Shaping a nanobody against a bacterial glyoxalase

A methionine on a short loop, flanked by a proline and a tryptophan, marks this site on a bacterial glyoxalase. Every complex described here is a computed model, and every binding outcome is predicted from such models rather than measured.

Target sequence: MNQMLAVRSYLLVRRSHTMRIESLKYMLMVQDMDRAVAFYRDVVGLKVNSQSPMWSELAHGNAVVALHGGGNGDFNPTGLSVQVSDVESACAEIETGGGLIRKAPGNRPGEPIKLAELADPEGNGFMMSEYVG

Starting nanobody: EVQLVESGGGLVQPGGSLRLSCTTSTSISSLAEVGWYRQAPGKQRELVASIIYDGKIYYADSMKGRFTISRDNARNTVFLEMNNLTTEDTAVYYCNALRLLSRYSPRRYWGQGTQVTVSS

Modelled complex:
């Protein structure tokens, strides 16, 4: 009896290492869906895969940014990071397009990266980087 | 696990009207969105109208003024009244619901679709 339960427990642990991911999305809360979609489509340059009042998805290749309606506009630091070829030019486009520059592009000692910190018009903080090494 | 059953499609002459109905198997007030999409031959499916959880209504620009979406929460039914129909309105109309499970997991449900044909 105990050996049968131990075998089942062991098999369950082994199956936990074989999870099948069907999609991976980075979700952001947005207050104004049309404004948010326009920002990520027109300023960041993502492709709109779908849009509706409470849920929209935009992508660069397989990387999906999902927009969830009902945001309150408060600042929310996220882990979203966008690597670009020219971070100073991209930051200018972001600012002109309704985004906020929270920390201007700067070199990081010991790293081959220029890094900027930004926010979208909905209050979501994200980072933008340029590989320089 | 949300079932959607559409009815009310058919053949109508230009200038005519139709009322589409969609009955849902769950409470409409528990859905983040409920509404109507359409797909004409050779075209992408497009939003026609939707109602979100707090009752706010959205229309695609091309539908404004001719189509009216409404709901009856007691009967779990969503309606689309279509007036002044033209041949460009010929399409399969789909009922759609969006459920936001635990605020992080979207699930969309579609009905089987109902054909609307506008022809002289």
């Amino acid at each position: 009896m105990n050996q049968m339960l131990a075998v089942r427990s062991y098999l369950l642990v082994r199956r936990s290492h074989t999870m099948r991911i069907e999609s991976l999305k980075y979700m952001l809360m947005v207050q104004d869906m049309d404004r948010a979609v326009a920002f990520y489509r027109d300023v960041v340059g993502l492709k709109v895969n779908s849009q509706s009042p409470m849920w929209s998805e935009l992508a660069h290749g397989n990387a999906v940014v999902a927009l969830h309606g009902g945001g309150n506009g408060d600042f929310n630091p996220t882990g979203l990071s966008v690597q670009v070829s020219d971070v100073e030019s991209a930051c200018a486009e972001i600012e002109t397009g309704g985004g906020l520059i929270r920390k201007a592009p700067g070199n990081r000692p010991g790293e081959p990266i220029k890094l900027a910190e930004l926010a979208d018009p909905e209050g979501n903080g994200f980072m933008m980087s340029e590989y320089v090494g | 696990e949300v079932q959607l059953v559409e009815s009310g499609g058919g053949l109508v002459q230009p200038g005519g009207s139709l009322r589409l109905s969609c009955t849902t198997s769950t409470s409409i007030s528990s859905l983040a969105e409920v509404g109507w999409y359409r797909q004409a031959p050779g075209k992408q499916r497009e939003l026609v109208a939707s109602i979100i959880y707090d009752g706010k209504i959205y229309y695609a620009d091309s539908m404004k003024g001719r189509f009216t979406i409404s709901r009856d929460n007691a009967r779990n039914t969503v309606f689309l009244e279509m007036n002044n129909l033209t041949t460009e309105d010929t399409a399969v109309y789909y009922c759609n619901a969006l459920r936001l499970l635990s605020r992080y997991s979207p699930r969309r449900y579609w009905g089987q679709g109902t054909q609307v044909t506008v022809s002289s």

Numbering runs sequentially along each chain, not by an antibody scheme. The binder's three loops, CDR1, CDR2 and CDR3, converge on that methionine, target Met54. Each variant is made from the best design so far, called the template, and compared with it.

What happens when binder Leu100, in CDR3, mutates to Phe? Predicted affinity increases. Both side chains rest against target Met54, Trp55 and His68, so the partners are unchanged. The larger, flat ring probably fits this partly aromatic surface more fully. This variant becomes the template.

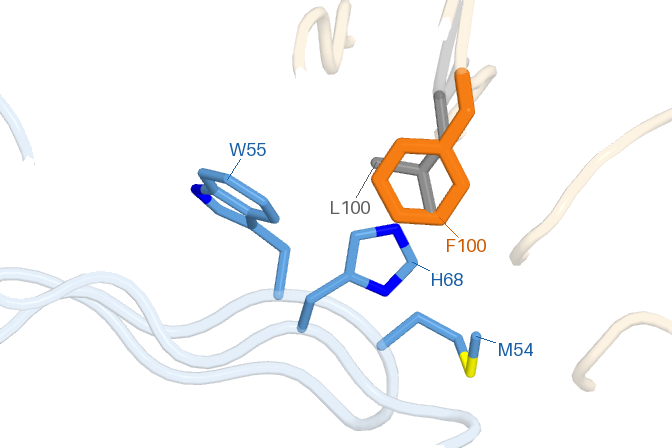
Binder Leu100 to Phe, with the old side chain in gray, the new one in orange, and target Met54, Trp55 and His68 in blue. In every panel, a dashed line is a polar contact in that particular model; a bond that most other predictions lack is treated as absent in the text.

How does the binder fare with Ser30 to Ile in CDR1, plus Arg103 to Ile, Tyr104 to Ser and Arg108 to Phe in CDR3? The set is predicted to strengthen binding. Position 103 shifts from target Met29 to Met27 and keeps its backbone hydrogen bond to His68. Position 108 trades a hydrogen bond to target Ser52 for packing against Ser52 and Trp55. Binder Tyr104 leans on target Met27, whereas serine only grazes Lys25, Met27 and Trp55, and position 30 makes no lasting contact either way. Replacing arginines with nonpolar groups may suit this hydrophobic surface, but no single mutation can be credited. All four enter the template.

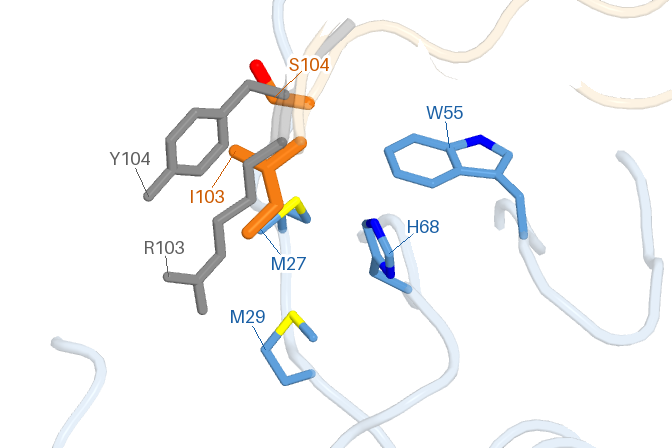
Binder Arg103 to Ile and Tyr104 to Ser, beside target Met27, Met29, Trp55 and His68.

What does Phe100 to Pro do in the binder's CDR3? Predicted affinity decreases sharply. The ring that meets target Met54, Trp55 and His68 is gone, and the binder cannot be placed reliably. Proline offers less surface and restricts the backbone, either of which could be responsible. Phe100 stays.

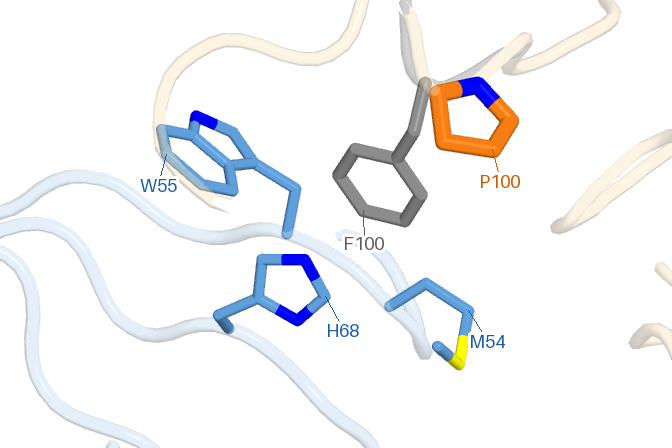
Binder Phe100 to Pro, with target Met54, Trp55 and His68.

What follows from binder Ile28 to Leu and Ser29 to Phe in CDR1, with Ser105 to Asp and Phe108 to Asp in CDR3? The combination is predicted to be very harmful, and no dependable binding arrangement emerges. Of these template residues, only Phe108 steadily touches the target, at Ser52 and Trp55. A carboxylate may suit that spot poorly, though the other mutations could contribute. The template stands.

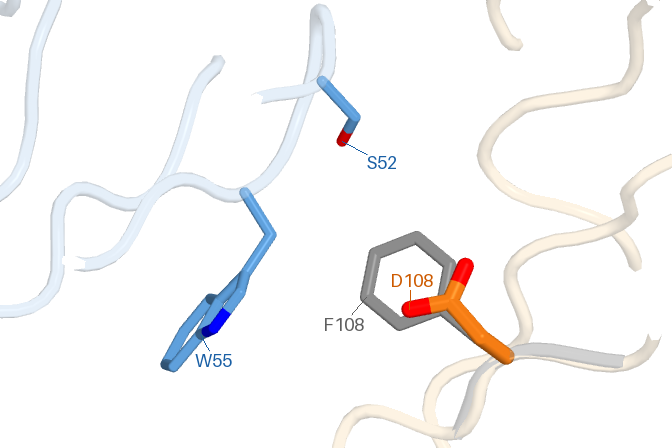
Binder Phe108 to Asp near target Ser52 and Trp55, with the variant overlaid on the template's pose.

What if the binder takes Ala32 to Glu and Glu33 to Leu in CDR1, and Leu98 to Phe and Pro106 to Phe in CDR3? Binding is predicted to weaken greatly. In the template, binder Ala32 and Leu98 touch target Met54, binder Pro106 meets target Trp55, and binder Glu33 hydrogen-bonds to target Ser52 and the Met54 backbone. The variant's placement is uncertain, so crowding and lost hydrogen bonds are only possible causes. It is set aside.

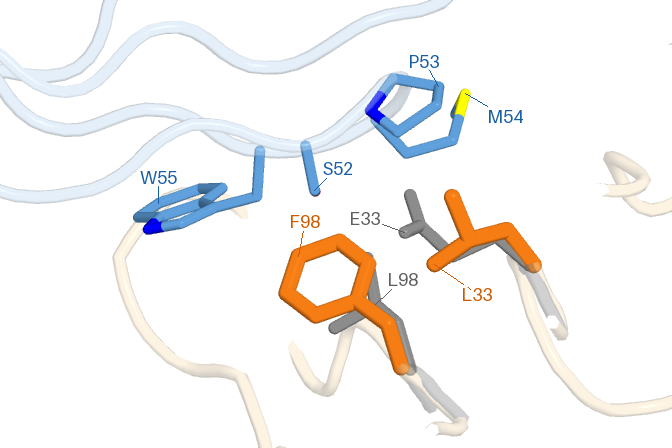
Binder Glu33 to Leu and Leu98 to Phe, overlaid on the template's pose, with target Ser52, Pro53, Met54 and Trp55.

What does binder Glu33 to Leu do alone? Predicted affinity decreases steeply. Leucine still lies against target Pro53 and Met54 but cannot hydrogen-bond to Ser52 or the Met54 backbone. Nonpolar contact apparently cannot replace those bonds, and this mutation could be enough to explain the previous variant. Glu33 remains.

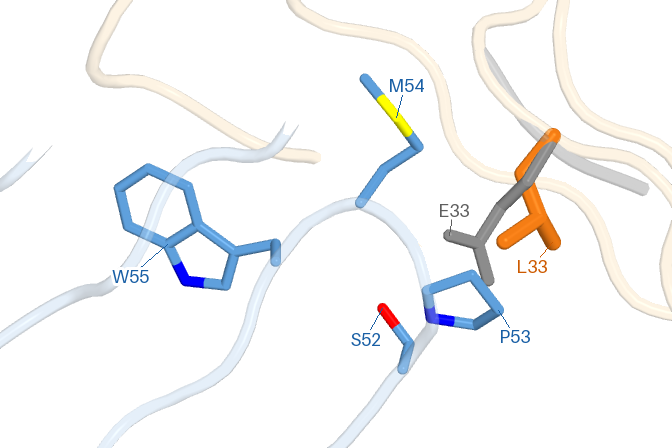
Binder Glu33 to Leu, beside target Ser52, Pro53, Met54 and Trp55.

How do binder Ser50 to Gly and Tyr53 to His in CDR2 combine with Leu98 to Tyr and Ile103 to Leu in CDR3? They are predicted to weaken binding severely. In the template, Ser50 touches target Pro53, binder Tyr53 and Leu98 touch target Met54, and binder Ile103 touches target Met27. Tyrosine might be too bulky at 98, but without a trustworthy model of the new contacts the cause stays open. None is kept.

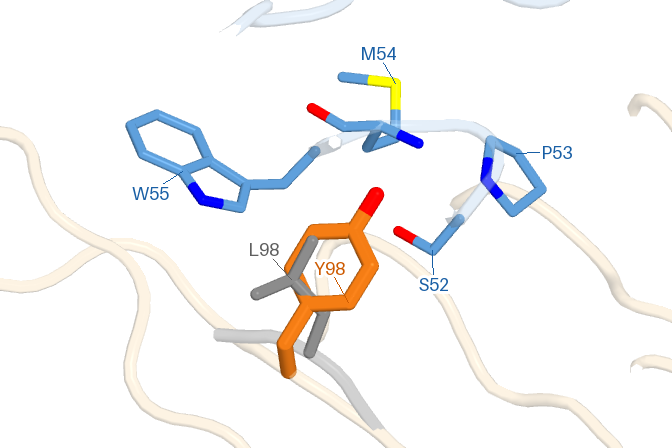
Binder Leu98 to Tyr, superimposed on the template's pose, with target Ser52, Pro53, Met54 and Trp55.

What is the effect of Tyr53 to Ile in the binder's CDR2? It is predicted to be harmless, with no clear gain. Tyrosine touches target Met54, while isoleucine has no persistent partner, which suggests that this contact contributes little. The template keeps Tyr53.

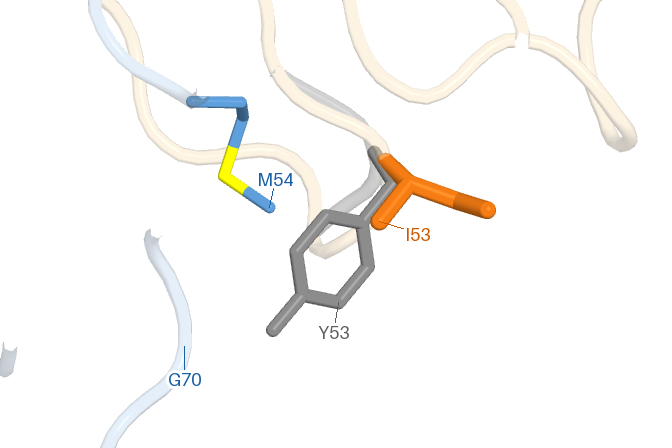
Binder Tyr53 to Ile, with target Met54 and Gly70.

What happens with binder Glu33 to Gln? Predicted affinity is about the same. Glutamine loses contact with target Pro53, but still meets Met54 and keeps the hydrogen bonds to Ser52 and the Met54 backbone. Since it is neutral and of similar length, hydrogen bonding seems to matter more here than charge. The template is unchanged.

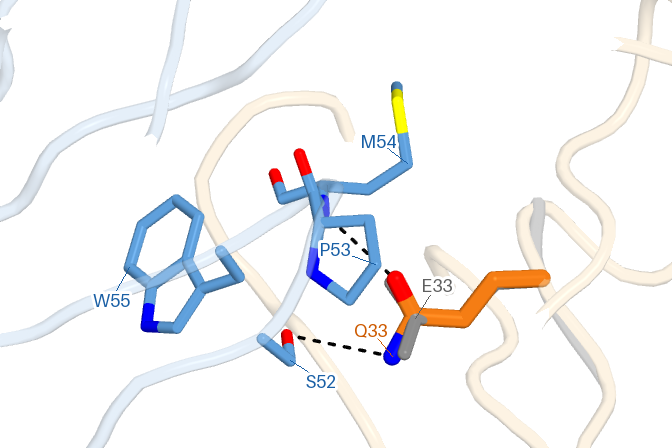
Binder Glu33 to Gln, near target Ser52, Pro53, Met54 and Trp55.

How does Ile103 to Phe in the binder's CDR3 turn out? Predicted binding holds roughly steady. The ring keeps the contact with target Met27 and adds packing against Met29 and His68, while the backbone hydrogen bond to His68 persists. Wider contact evidently need not raise predicted affinity. Ile103 stays.

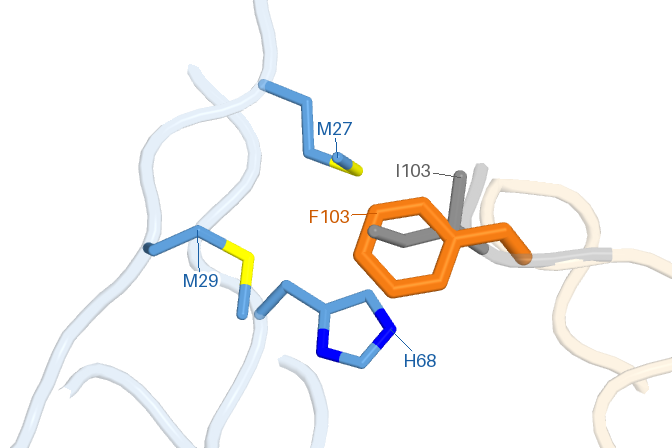
Binder Ile103 to Phe, with target Met27, Met29 and His68.

What comes of binder Ala32 to Trp in CDR1, Ile52 to Phe and Tyr58 to Val in CDR2, and Pro106 to Met in CDR3? Predicted affinity decreases greatly, and the binder finds no convincing position. The original residues cradle target Pro53, Met54 and Trp55. Larger rings at binder positions 32 and 52 may crowd target Met54, and valine may fall short of Pro53, but these effects cannot be separated. The variant is dropped.

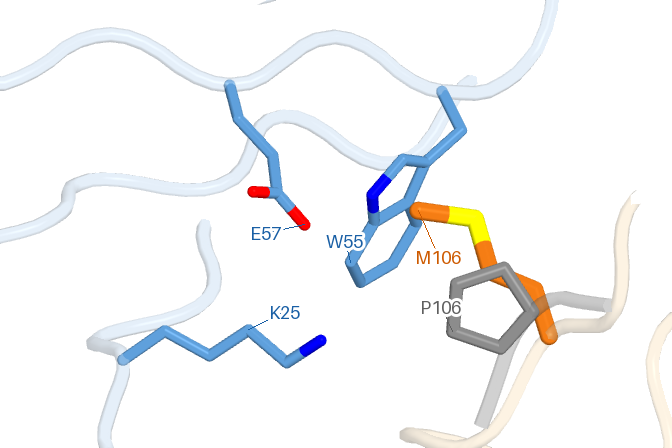
Binder Pro106 to Met, overlaid on the template's pose, with target Lys25, Trp55 and Glu57.

What about binder Tyr58 to Ser, Leu98 to Val, Ile103 to Leu and Phe108 to Ile? Together they are predicted to be very harmful. In the template, these positions cover target Pro53, Met54, Met27, and Ser52 with Trp55, respectively. Three side chains shrink, which could loosen the fit, although the variant's model is too uncertain to show it. The template carries on.

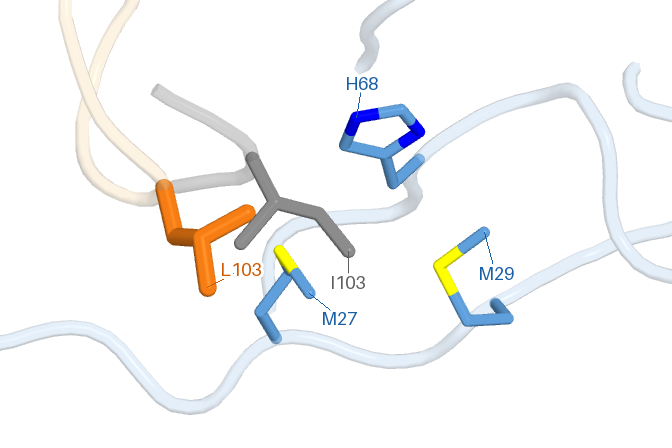
Binder Ile103 to Leu, beside target Met27, Met29 and His68.

How does the binder respond to Glu33 to Tyr, Ser50 to Met, Phe100 to Leu and Ile103 to Leu? Binding is predicted to weaken sharply, with no reliable placement. The variant replaces the glutamate bonded to target Ser52 and Met54, adds bulk beside Pro53, and alters the side chain facing Met27. It also undoes the earlier gain at binder position 100. Several causes are therefore plausible, and nothing is carried forward.

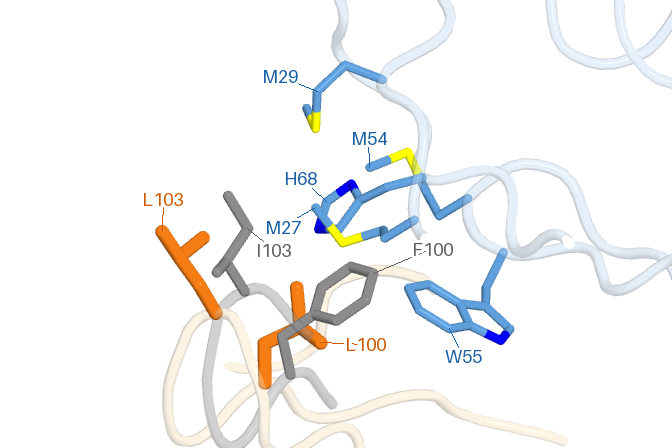
Binder Ile103 to Leu and Phe100 to Leu, superimposed on the template's pose, with target Met27, Met29, Met54, Trp55 and His68.

What does binder Glu33 to Asp change? Predicted affinity decreases. Aspartate keeps the hydrogen bonds to target Ser52 and the Met54 backbone and still touches Pro53 and Met54, so the contacts do not explain the loss. Being one carbon shorter, it may reach its partners with poorer geometry. Glu33 is retained.

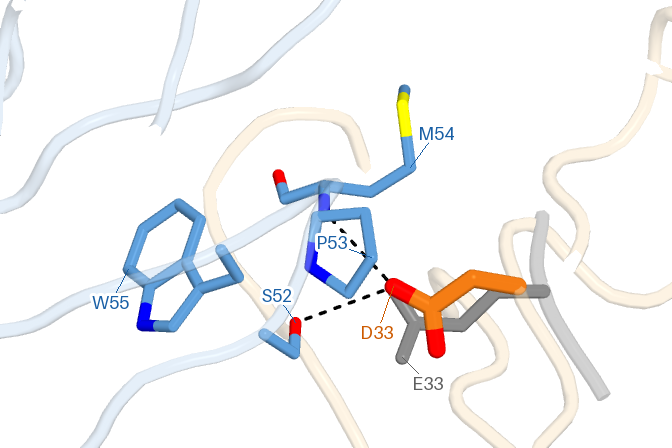
Binder Glu33 to Asp, with target Ser52, Pro53, Met54 and Trp55.

What results from binder Glu33 to Ile, Leu98 to Phe, Phe100 to Ala and Pro106 to Gly? The set is predicted to be severely harmful, and its binding geometry is unresolved. Isoleucine cannot supply the side-chain hydrogen bonds to target Ser52 and Met54, phenylalanine adds bulk near Met54, and alanine and glycine remove surface that meets Trp55. Any of these could contribute. The template stays as it is.

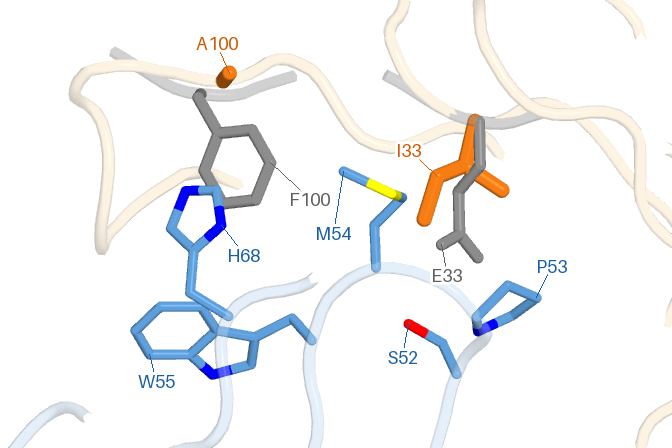
Binder Glu33 to Ile and Phe100 to Ala, overlaid on the template's pose, with target Ser52, Pro53, Met54, Trp55 and His68.

The best binder overall carries Ser30 to Ile, Leu100 to Phe, Arg103 to Ile, Tyr104 to Ser and Arg108 to Phe. Its predicted binding is far stronger than that of the starting nanobody, and its interface is modelled with moderate confidence.

Final nanobody: EVQLVESGGGLVQPGGSLRLSCTTSTSISILAEVGWYRQAPGKQRELVASIIYDGKIYYADSMKGRFTISRDNARNTVFLEMNNLTTEDTAVYYCNALRFLSISSPRFYWGQGTQVTVSS

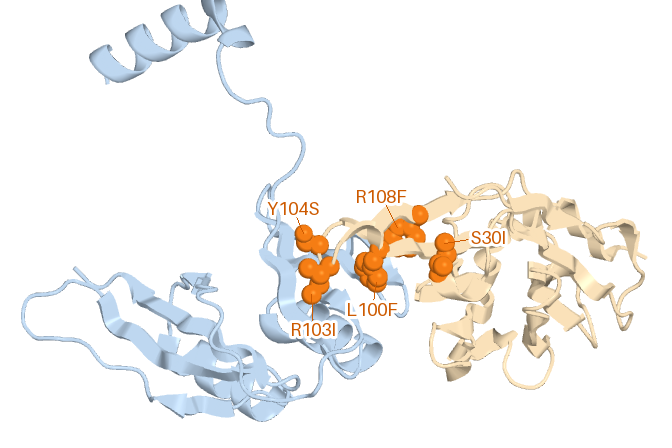
The whole final complex, with the target in pale blue, the binder in pale orange, and side chains that differ from the start as orange spheres.

Against this target, the predictions favor a polar anchor within a close hydrophobic fit. Binder position 33 does best with glutamate or glutamine, which hydrogen-bond to target Ser52 and the Met54 backbone. At binder position 100, phenylalanine is preferred against target Met54, Trp55 and His68. Nonpolar residues at binder positions 103 and 108, facing target Met27 and Trp55, are favored as part of a group, with isoleucine or phenylalanine serving about equally at 103. Binder position 53 also has some latitude.

The predictions argue against leucine or the shorter aspartate at binder position 33, and against proline at 100. They also disfavor combined mutations that resize or add charge to the binder residues surrounding target Pro53, Met54 and Trp55, so Ala32, Ser50, Ile52, Tyr58, Leu98, Pro106 and Phe108 of the binder are best kept or varied singly.